# Substitutions in a minibinder against a bacterial DUF1289 protein

The target was a bacterial DUF1289 domain-containing protein.

Target sequence: MASNRSGMQRIQSPCVGLCSTTVGDRVCRGCQRTDEEIRDWFALDADSRTQRMLALDTLRARVASRFLHVDDPACLEAQLVRHRIRFRADQPALSRAVELLRVGRTRMQDLSRYGLRRHASVAHLAPDALYAALNEALMQEASLRLTTAPTDPPV

Starting binder sequence: QHYSEYEIMNQKKREFRYAFRSAKRRGLLTPEVLRRFREMREEIIEEFPSLRPMFESPEFRELQ

Folding the sequences together gives this model.
Amino acid sequence: MASNRSGMQRIQSPCVGLCSTTVGDRVCRGCQRTDEEIRDWFALDADSRTQRMLALDTLRARVASRFLHVDDPACLEAQLVRHRIRFRADQPALSRAVELLRVGRTRMQDLSRYGLRRHASVAHLAPDALYAALNEALMQEASLRLTTAPTDPPV
Amino acid sequence: QHYSEYEIMNQKKREFRYAFRSAKRRGLLTPEVLRRFREMREEIIEEFPSLRPMFESPEFRELQ
């Protein structure tokens, strides 16, 4: 039985409030979905949306493991709750860490206070620069799902 | 920049609108697709009741 649901919220899509595909990007910088995935999202059944959410989490966790370690998952979760950052019970800790870093990158200093530690290769990056590098890698990986043709006709 | 409940609400509104307009333009508003859009509309309204008037506008009349 689930004991504590604080900080968890119902999530209908992986949108985090930043959508760059409506201004010409083929991949959203905030959620890593392609424009095709976003446009088709609401026609999916619930199981399909869940599978797409998990696939995005897998991508985020794999890429984030090159930049971060989650040394203290309980601390990370407490910080997500404290700052009202959405997460799912089945979301991997590294995927949760991506969102925490995105939200807090301009205010964080000591990542250990969030249960996080930089990978040695990026140990000198400030949180904003760390997120920028992480996001570039996420965009590169997500772009592998693009097709060569537009998904919507022009006009 | 990375705010908060109202920014999430606004982006979900834009995402839904974008997806709906795309499906409509592509001729994909079958009864099954409409049913799924209605289900998602209700989930969004449950989370953000203030969005109900938008979903009742003429833009979404196929969902009525």

Every structure and outcome below was computed by a predictive model, and none was measured.

## Mutant 1: Ile8→Tyr, Met40→Ala

In the starting binder, Ile8 on helix 1 only grazed target Gly17, while Met40 on helix 2 lay against target Gln12, Phe42 and Arg49. Together, Ile8→Tyr and Met40→Ala appeared to improve predicted binding greatly.

Tyr8 reached target Val16 and Arg86, and Ala40 kept only Phe42. Binder Glu5 gained a salt bridge to target Arg86, and binder Lys12 a hydrogen bond to the target's Ser13 backbone. Less bulk at position 40 may have let the helices settle, though both substitutions could have contributed. This mutant became the incumbent, the design to beat.

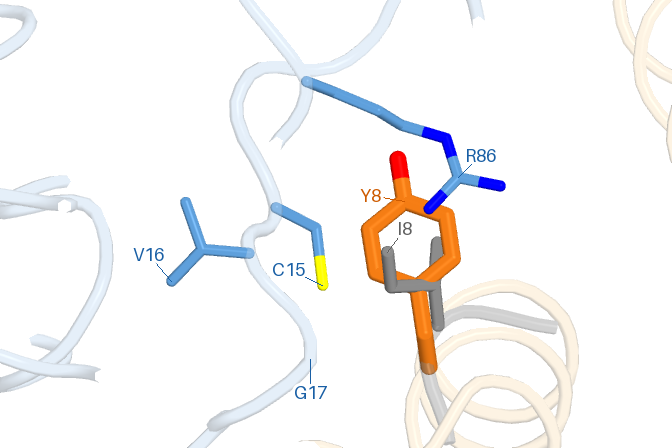
Ile8→Tyr near target Cys15, Val16, Gly17 and Arg86, with the old side chain gray, the new one orange and target residues blue. Only one of the repeated predictions is pictured each time, with dashes for its possible hydrogen bonds; only those that persist from model to model count as bonds in the text.

## Mutant 2: Gln11→Asn, Glu39→Phe

Binder Gln11 on helix 1 touched target Gly17, and Glu39 on helix 2 had no lasting partner. The double mutant's predicted grip was far looser than before.

Asn11 hydrogen-bonded to the Gly17 backbone, and Phe39 met target Met8. These added contacts did not explain the decline, and the incumbent stayed.

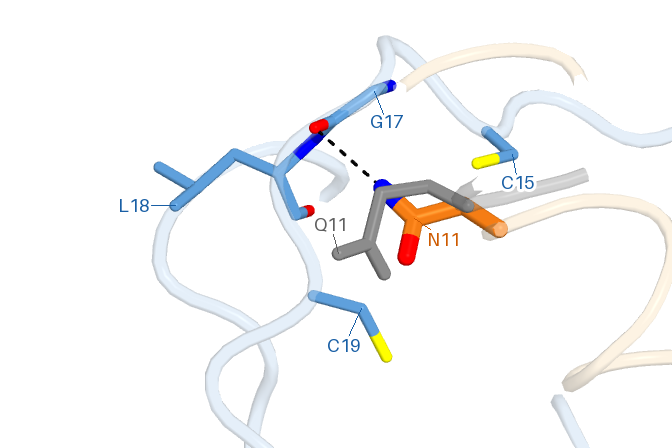
Gln11→Asn beside target Cys15, Gly17, Leu18 and Cys19.

## Mutant 3: Tyr8→Ile, Tyr18→Arg, Arg36→Glu, Glu43→Arg

On helix 1, Tyr8 touched target Val16 and Arg86, and Tyr18 touched target Ile38, Arg39 and Val155. On helix 2, Arg36 lay along target Ala43 to Asp45, and Glu43 against target Arg10. Predicted affinity was flagged as sharply down.

No reliable pose emerged. Each new charge would have faced a like charge on the target, so repulsion was plausible, but no single substitution could be blamed. None was kept.

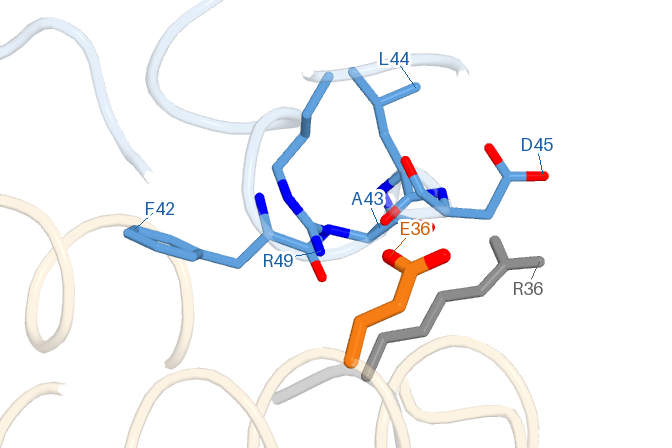
Arg36→Glu, laid onto the earlier pose, with target Phe42, Ala43, Leu44, Asp45 and Arg49.

## Mutant 4: Gln11→Leu, Glu46→Lys

Binder Gln11 rested on target Gly17, and Glu46 on helix 2 brushed target Arg10. With both substitutions introduced, the computed verdict for binding was impairment.

Leu11 still touched Gly17, while Lys46 grazed target Met1. Binder Lys12 lost target Cys15, and binder Glu43 lost Arg10. A positive charge near Arg10 may have been unwelcome, although its effect was not isolated. The incumbent stood.

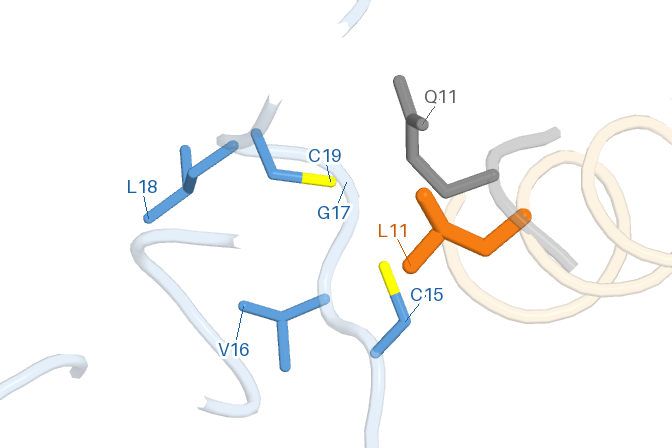
Gln11→Leu beside target Cys15 through Cys19.

## Mutant 5: Ala19→Asn

Binder Ala19 on helix 1 sat against target Arg39. Ala19→Asn appeared to impair predicted binding severely.

The binder could no longer be placed with confidence. A site suited to a methyl group probably lacked room for a polar amide. Alanine was retained.

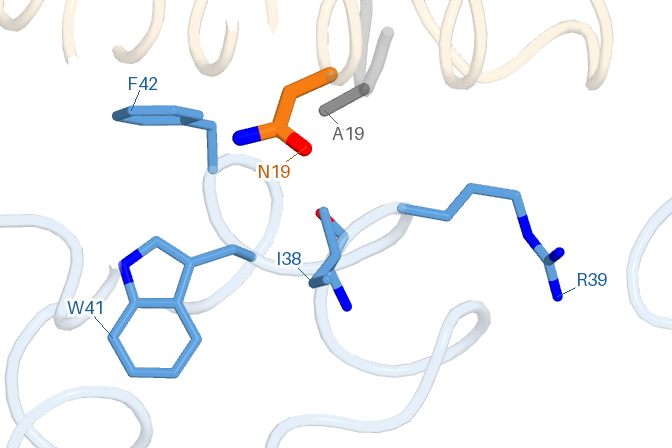
Ala19→Asn with target Ile38, Arg39, Trp41 and Phe42.

## Mutant 6: Gln11→Ala

Binder Gln11 leaned on Gly17 in a target loop. The Gln11→Ala mutant's modelled grip was tighter than before.

Ala11 preserved that contact, and binder Ala19 gained one with target Phe42. Alanine favors helices and has no flexible chain to immobilize, so it may have made the same contact at lower cost. This became the incumbent, carrying Tyr8, Ala11 and Ala40.

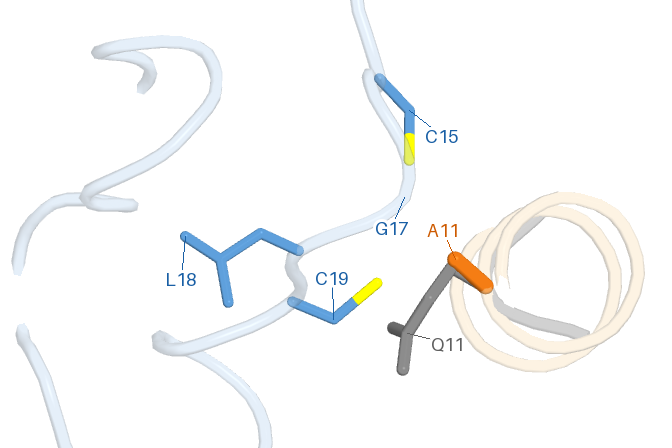
Gln11→Ala beside target Cys15, Gly17, Leu18 and Cys19.

## Mutant 7: Glu43→Tyr

Binder Glu43 now lay against target Gln12. The predicted affinity flag for Glu43→Tyr was essentially flat.

Tyr43 touched both target Arg10 and Gln12, suggesting that extra packing along this loop was worth little. The incumbent kept its glutamate.

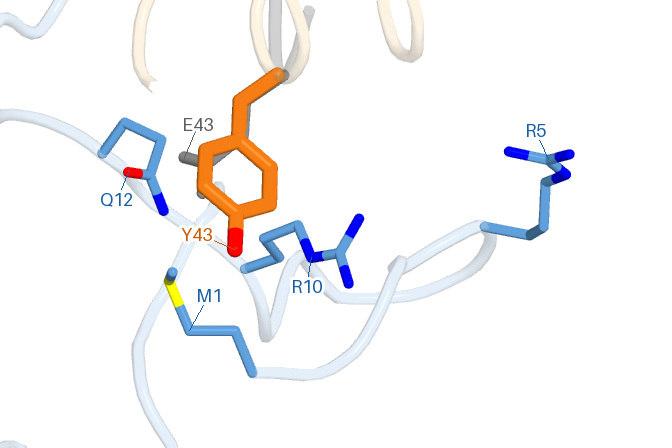
Glu43→Tyr with target Met1, Arg5, Arg10 and Gln12.

## Mutant 8: Ala19→Asn alongside Ala11

In this incumbent, binder Ala19 touched both target Arg39 and Phe42. When Ala19→Asn was introduced, the predicted verdict was a large impairment.

Asn19 formed hydrogen bonds to the target backbone at Ile38, Trp41 and Phe42, but binder Lys12 lost one to target Ser13. The new bonds probably did not repay the cost of burying a larger, polar group. Ala19 stayed.

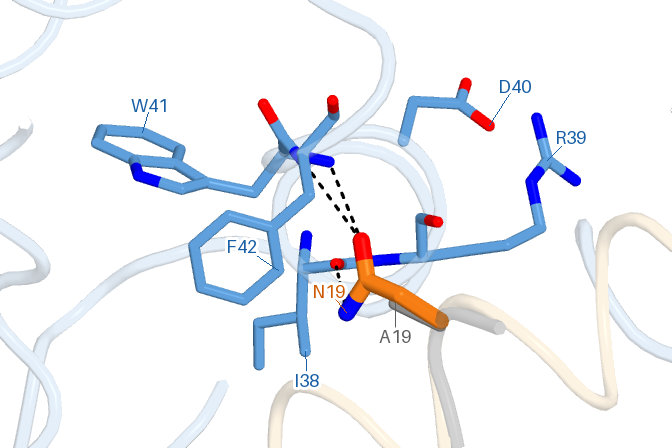
Ala19→Asn with target Ile38 through Phe42.

## Mutant 9: Gln1→Lys, Tyr3→Phe, Glu39→Trp, Glu46→Val

In the binder's opening loop, Gln1 grazed target His83, while Tyr3 hydrogen-bonded to target Arg86 and touched Val103. Binder Glu39 had no steady partner, and Glu46 skimmed target Arg5 and Arg10. This mutant's predicted grip was much looser than the incumbent's.

None of the new residues held a steady contact. Removing the Tyr3 hydroxyl may have released the loop, and the binder's more positive charge may have suited the target's arginines poorly. The set was dropped.

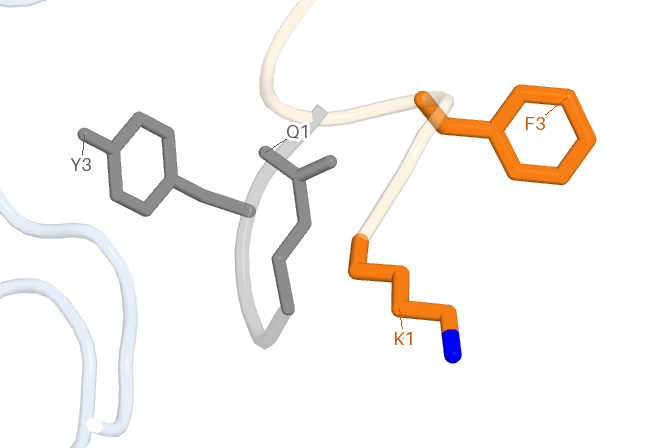
Tyr3→Phe and Gln1→Lys, with the old binder laid onto the new pose and no target residue near enough to draw.

## Mutant 10: Tyr18→Ala, Arg26→Thr, Glu39→Asp, Ala40→Val

Binder Tyr18 covered target Ile38 and Arg39. Arg26, also on helix 1, paired with target Asp40 but sat near the like charge of Arg39. Binder Glu39 was unengaged, and Ala40 touched target Phe42. Modelled affinity was flagged as steeply down.

No dependable pose was found. Loss of the Tyr18 ring and crowding by the branched Val40 were both possible causes. The incumbent remained.

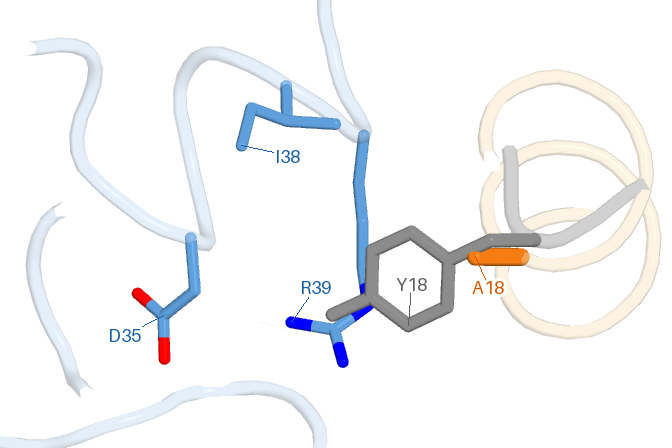
Tyr18→Ala with target Asp35, Ile38 and Arg39.

## Mutant 11: Ala11→Phe

Binder Ala11 touched only target Gly17. The computed affinity flag for Ala11→Phe pointed down.

Phe11 added target Val16, and binder Glu43 gained a salt bridge to target Arg49, but binder Ala19 lost target Phe42. The ring may have levered helix 1 out of its closer fit, consistent with alanine outperforming glutamine here. Ala11 was kept.

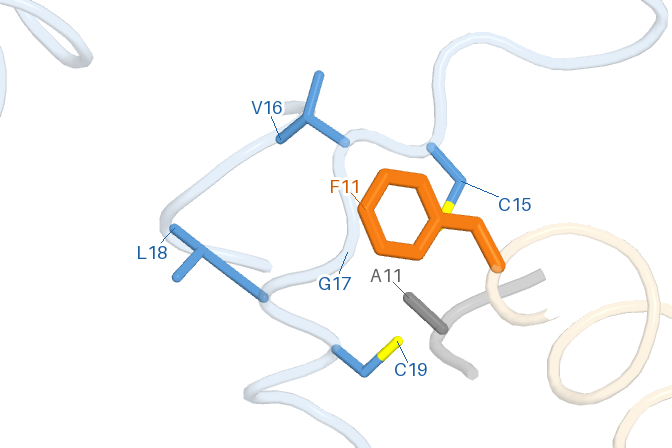
Ala11→Phe beside target Cys15 through Cys19.

## Mutant 12: Glu5→His

Binder Glu5, early in helix 1, formed a salt bridge with target Arg86. With Glu5→His introduced, the verdict for predicted binding was impairment.

His5 hardly reached Arg86. Being mostly neutral, histidine presumably could not replace the charge pairing, even though binder Tyr18 picked up target Thr22. Glu5 stayed.

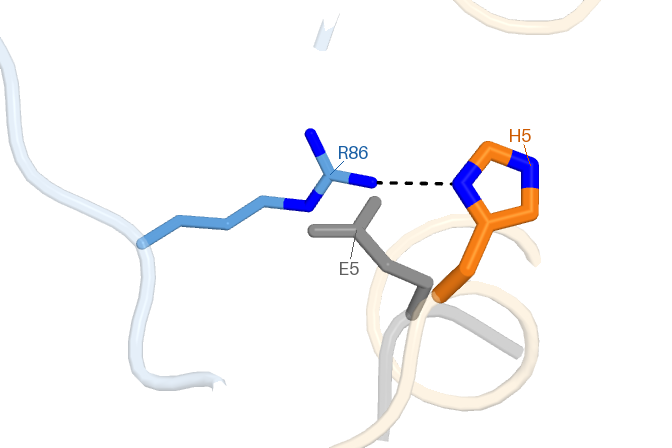
Glu5→His near target Arg86, with the old binder laid onto the new pose.

## Mutant 13: Tyr8→Ile

Binder Tyr8 spanned target Val16 and Arg86. Restoring the starting isoleucine appeared to impair modelled binding.

Ile8 kept only Arg86, binder Lys12 came close to that like charge, and binder Ala19 lost target Phe42. Tyrosine's longer reach likely helped seat helix 1 in this pose. The incumbent was unchanged.

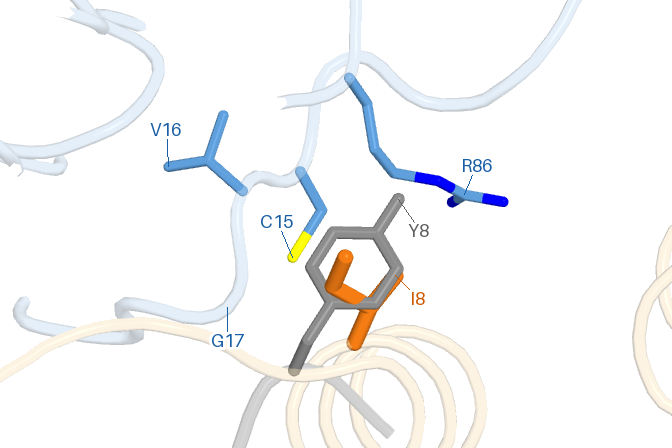
Tyr8→Ile with target Cys15, Val16, Gly17 and Arg86.

## Mutant 14: Glu15→Tyr, Glu46→Asp

Binder Glu15, midway along helix 1, hydrogen-bonded to target Ser13, formed a salt bridge with target Arg33 and touched Phe42. Binder Glu46 grazed target Arg5 and Arg10. The mutant's computed grip was far looser than before.

Tyr15 lay against target Cys15, Cys19 and Ile38 without either polar link, and binder Lys12 also lost its bonds to Ser13. Asp46 still brushed Arg10, making the broken polar network the likelier cause. Neither substitution was kept.

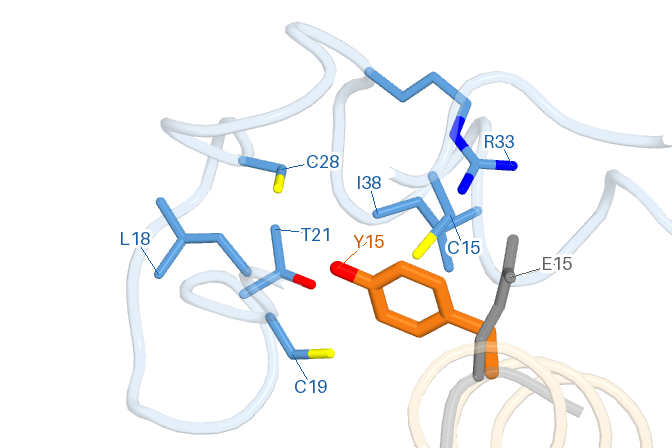
Glu15→Tyr among target Cys15, Leu18, Cys19, Thr21, Cys28, Arg33 and Ile38.

## Mutant 15: Ala40→Leu

Binder Ala40 rested against target Phe42. Predicted affinity for Ala40→Leu was flagged as far down.

This substitution alone left the binder without a credible pose. Leucine probably crowded Phe42, whereas the starting methionine, unbranched and flexible, may have bent around it. Ala40 was retained.

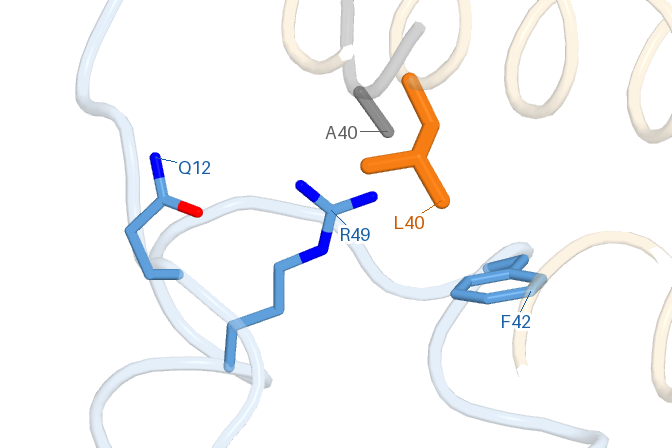
Ala40→Leu with target Gln12, Phe42 and Arg49.

## Mutant 16: Tyr8→Phe, Arg36→Lys

Binder Tyr8 touched target Val16 and Arg86. Binder Arg36 hydrogen-bonded to the target's Ala43 backbone and lay along Ala43, Leu44 and Asp45. With both substitutions in place, the predicted verdict was weaker binding.

Phe8 kept both partners, and Lys36 kept the hydrogen bond but lost Asp45. Either lysine's shorter reach or the missing hydroxyl could have been responsible. The incumbent stood.

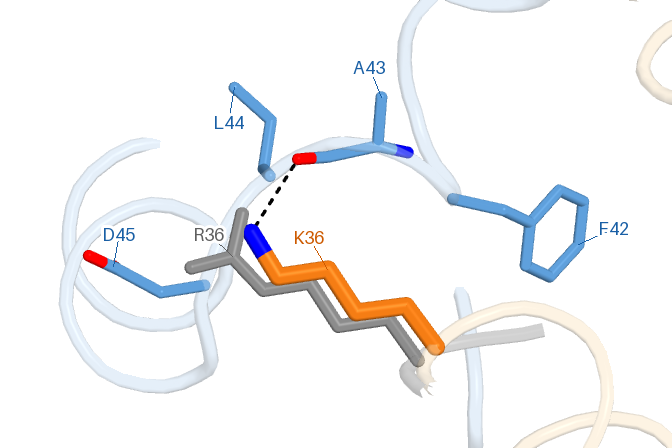
Arg36→Lys beside target Phe42 through Asp45.

## Mutant 17: Tyr8→Ser, Arg26→Asp, Arg36→Leu, Glu47→Asp

Binder Tyr8 touched target Val16 and Arg86, and binder Arg26 paired with target Asp40 while sitting near Arg39. On helix 2, Arg36 lay along target Ala43 to Asp45, and Glu47 paired with target Arg86. Together, the substitutions appeared to improve predicted binding.

The pose shifted. Asp26 formed a salt bridge with target Arg39, replacing repulsion with attraction. Asp47 met target Gln9 and held Arg10 through a salt bridge and a backbone hydrogen bond. Ser8 only grazed the target, and Leu36 kept just Ala43. Binder Arg14 gained a hydrogen bond to the target's Gly17 backbone, while binder Ala11 left Gly17 and Lys12 left target Ser13.

The new charge pairs may have outweighed the lost packing, but no substitution was tested alone. All four entered the incumbent.

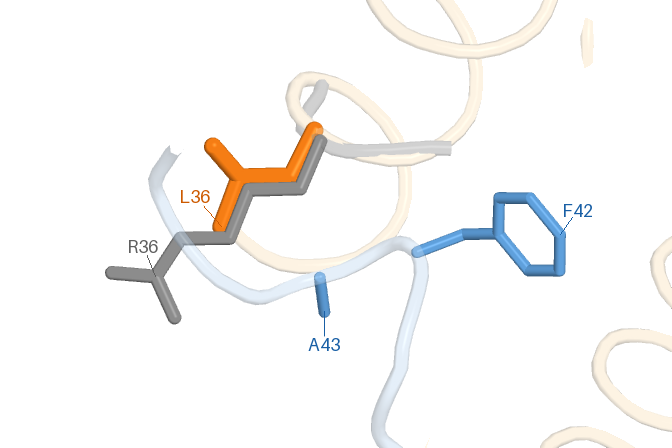
Arg36→Leu near target Phe42 and Ala43, with the old binder laid onto the new pose.

## Mutant 18: Glu15→Gln, Tyr18→Arg

Binder Glu15 still bonded to target Ser13 and Arg33, and binder Tyr18 now covered target Thr21, Thr22 and Ile38. The mutant's expected grip was much looser than before.

Its placement was uncertain. Glutamine would have forfeited the salt bridge to Arg33, and arginine would have replaced a well-packed ring with a charge. Either could have mattered, and neither was kept.

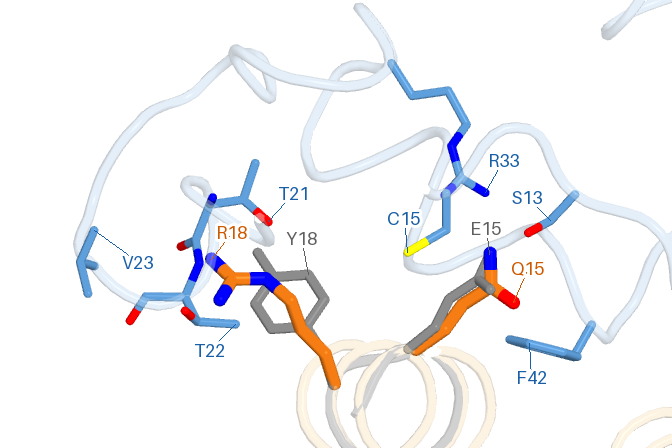
Glu15→Gln and Tyr18→Arg, laid onto the earlier pose, with target Ser13, Cys15, Thr21, Thr22, Val23, Arg33 and Phe42.

## Mutant 19: Ala40→Leu, Asp47→Met

Binder Ala40 touched target Phe42, and binder Asp47 engaged target Gln9 and Arg10. Computed affinity was flagged as strongly down.

No trustworthy pose resulted. Leu40 had already been damaging alone and might have sufficed here, though methionine also removed the charge that paired with Arg10. The incumbent stayed.

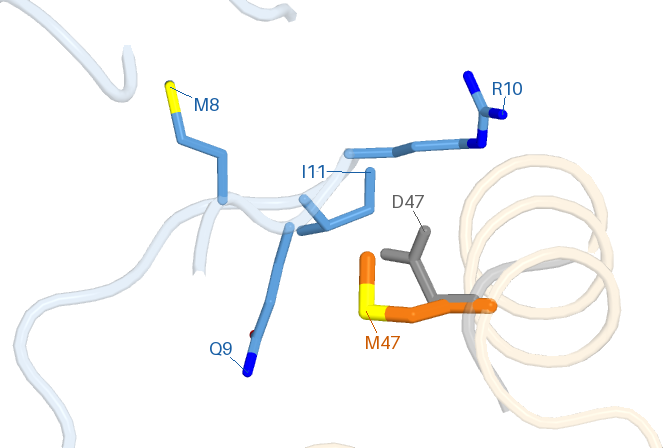
Asp47→Met, laid onto the earlier pose, with target Met8 through Ile11.

## The final design and what the predictions favored

Mutant 17 was the best overall, with predicted binding far better than the start's and a confidently modelled interface. It carried Ile8→Ser, Gln11→Ala, Arg26→Asp, Arg36→Leu, Met40→Ala and Glu47→Asp.

Final binder sequence: QHYSEYESMNAKKREFRYAFRSAKRDGLLTPEVLRLFREAREEIIEDFPSLRPMFESPEFRELQ

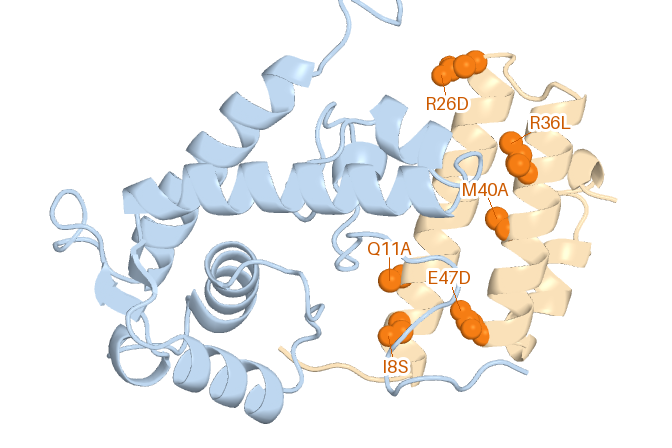
The final complex, with the target pale blue, the binder pale orange and side chains that differ from the start as orange spheres.

The predictions favored a close fit around target Phe42, with binder Phe16, Phe37 and Ile44 supplying hydrophobic contact and positions 19 and 40 kept as small as alanine. Alanine was also preferred at binder position 11. The best design retained Glu15 for target Ser13 and Arg33, the Tyr18 ring against target Ile38, and Tyr3 beside target Arg86. It also placed acids at positions 26 and 47, opposite target Arg39 and Arg10. Support for these last five positions came only from combined substitutions.

Other preferences may have depended on the pose. Before the shift, binder Glu5 beat histidine and Tyr8 beat isoleucine, yet the final design managed with Ser8.

On the binder, the predictions argued against asparagine at 19, leucine at 40, phenylalanine at 11, and combinations that removed the Glu15 charge or the Tyr18 ring. Extra contacts alone were a poor guide: this target appeared to want small side chains where the helices came closest and acids facing its arginines.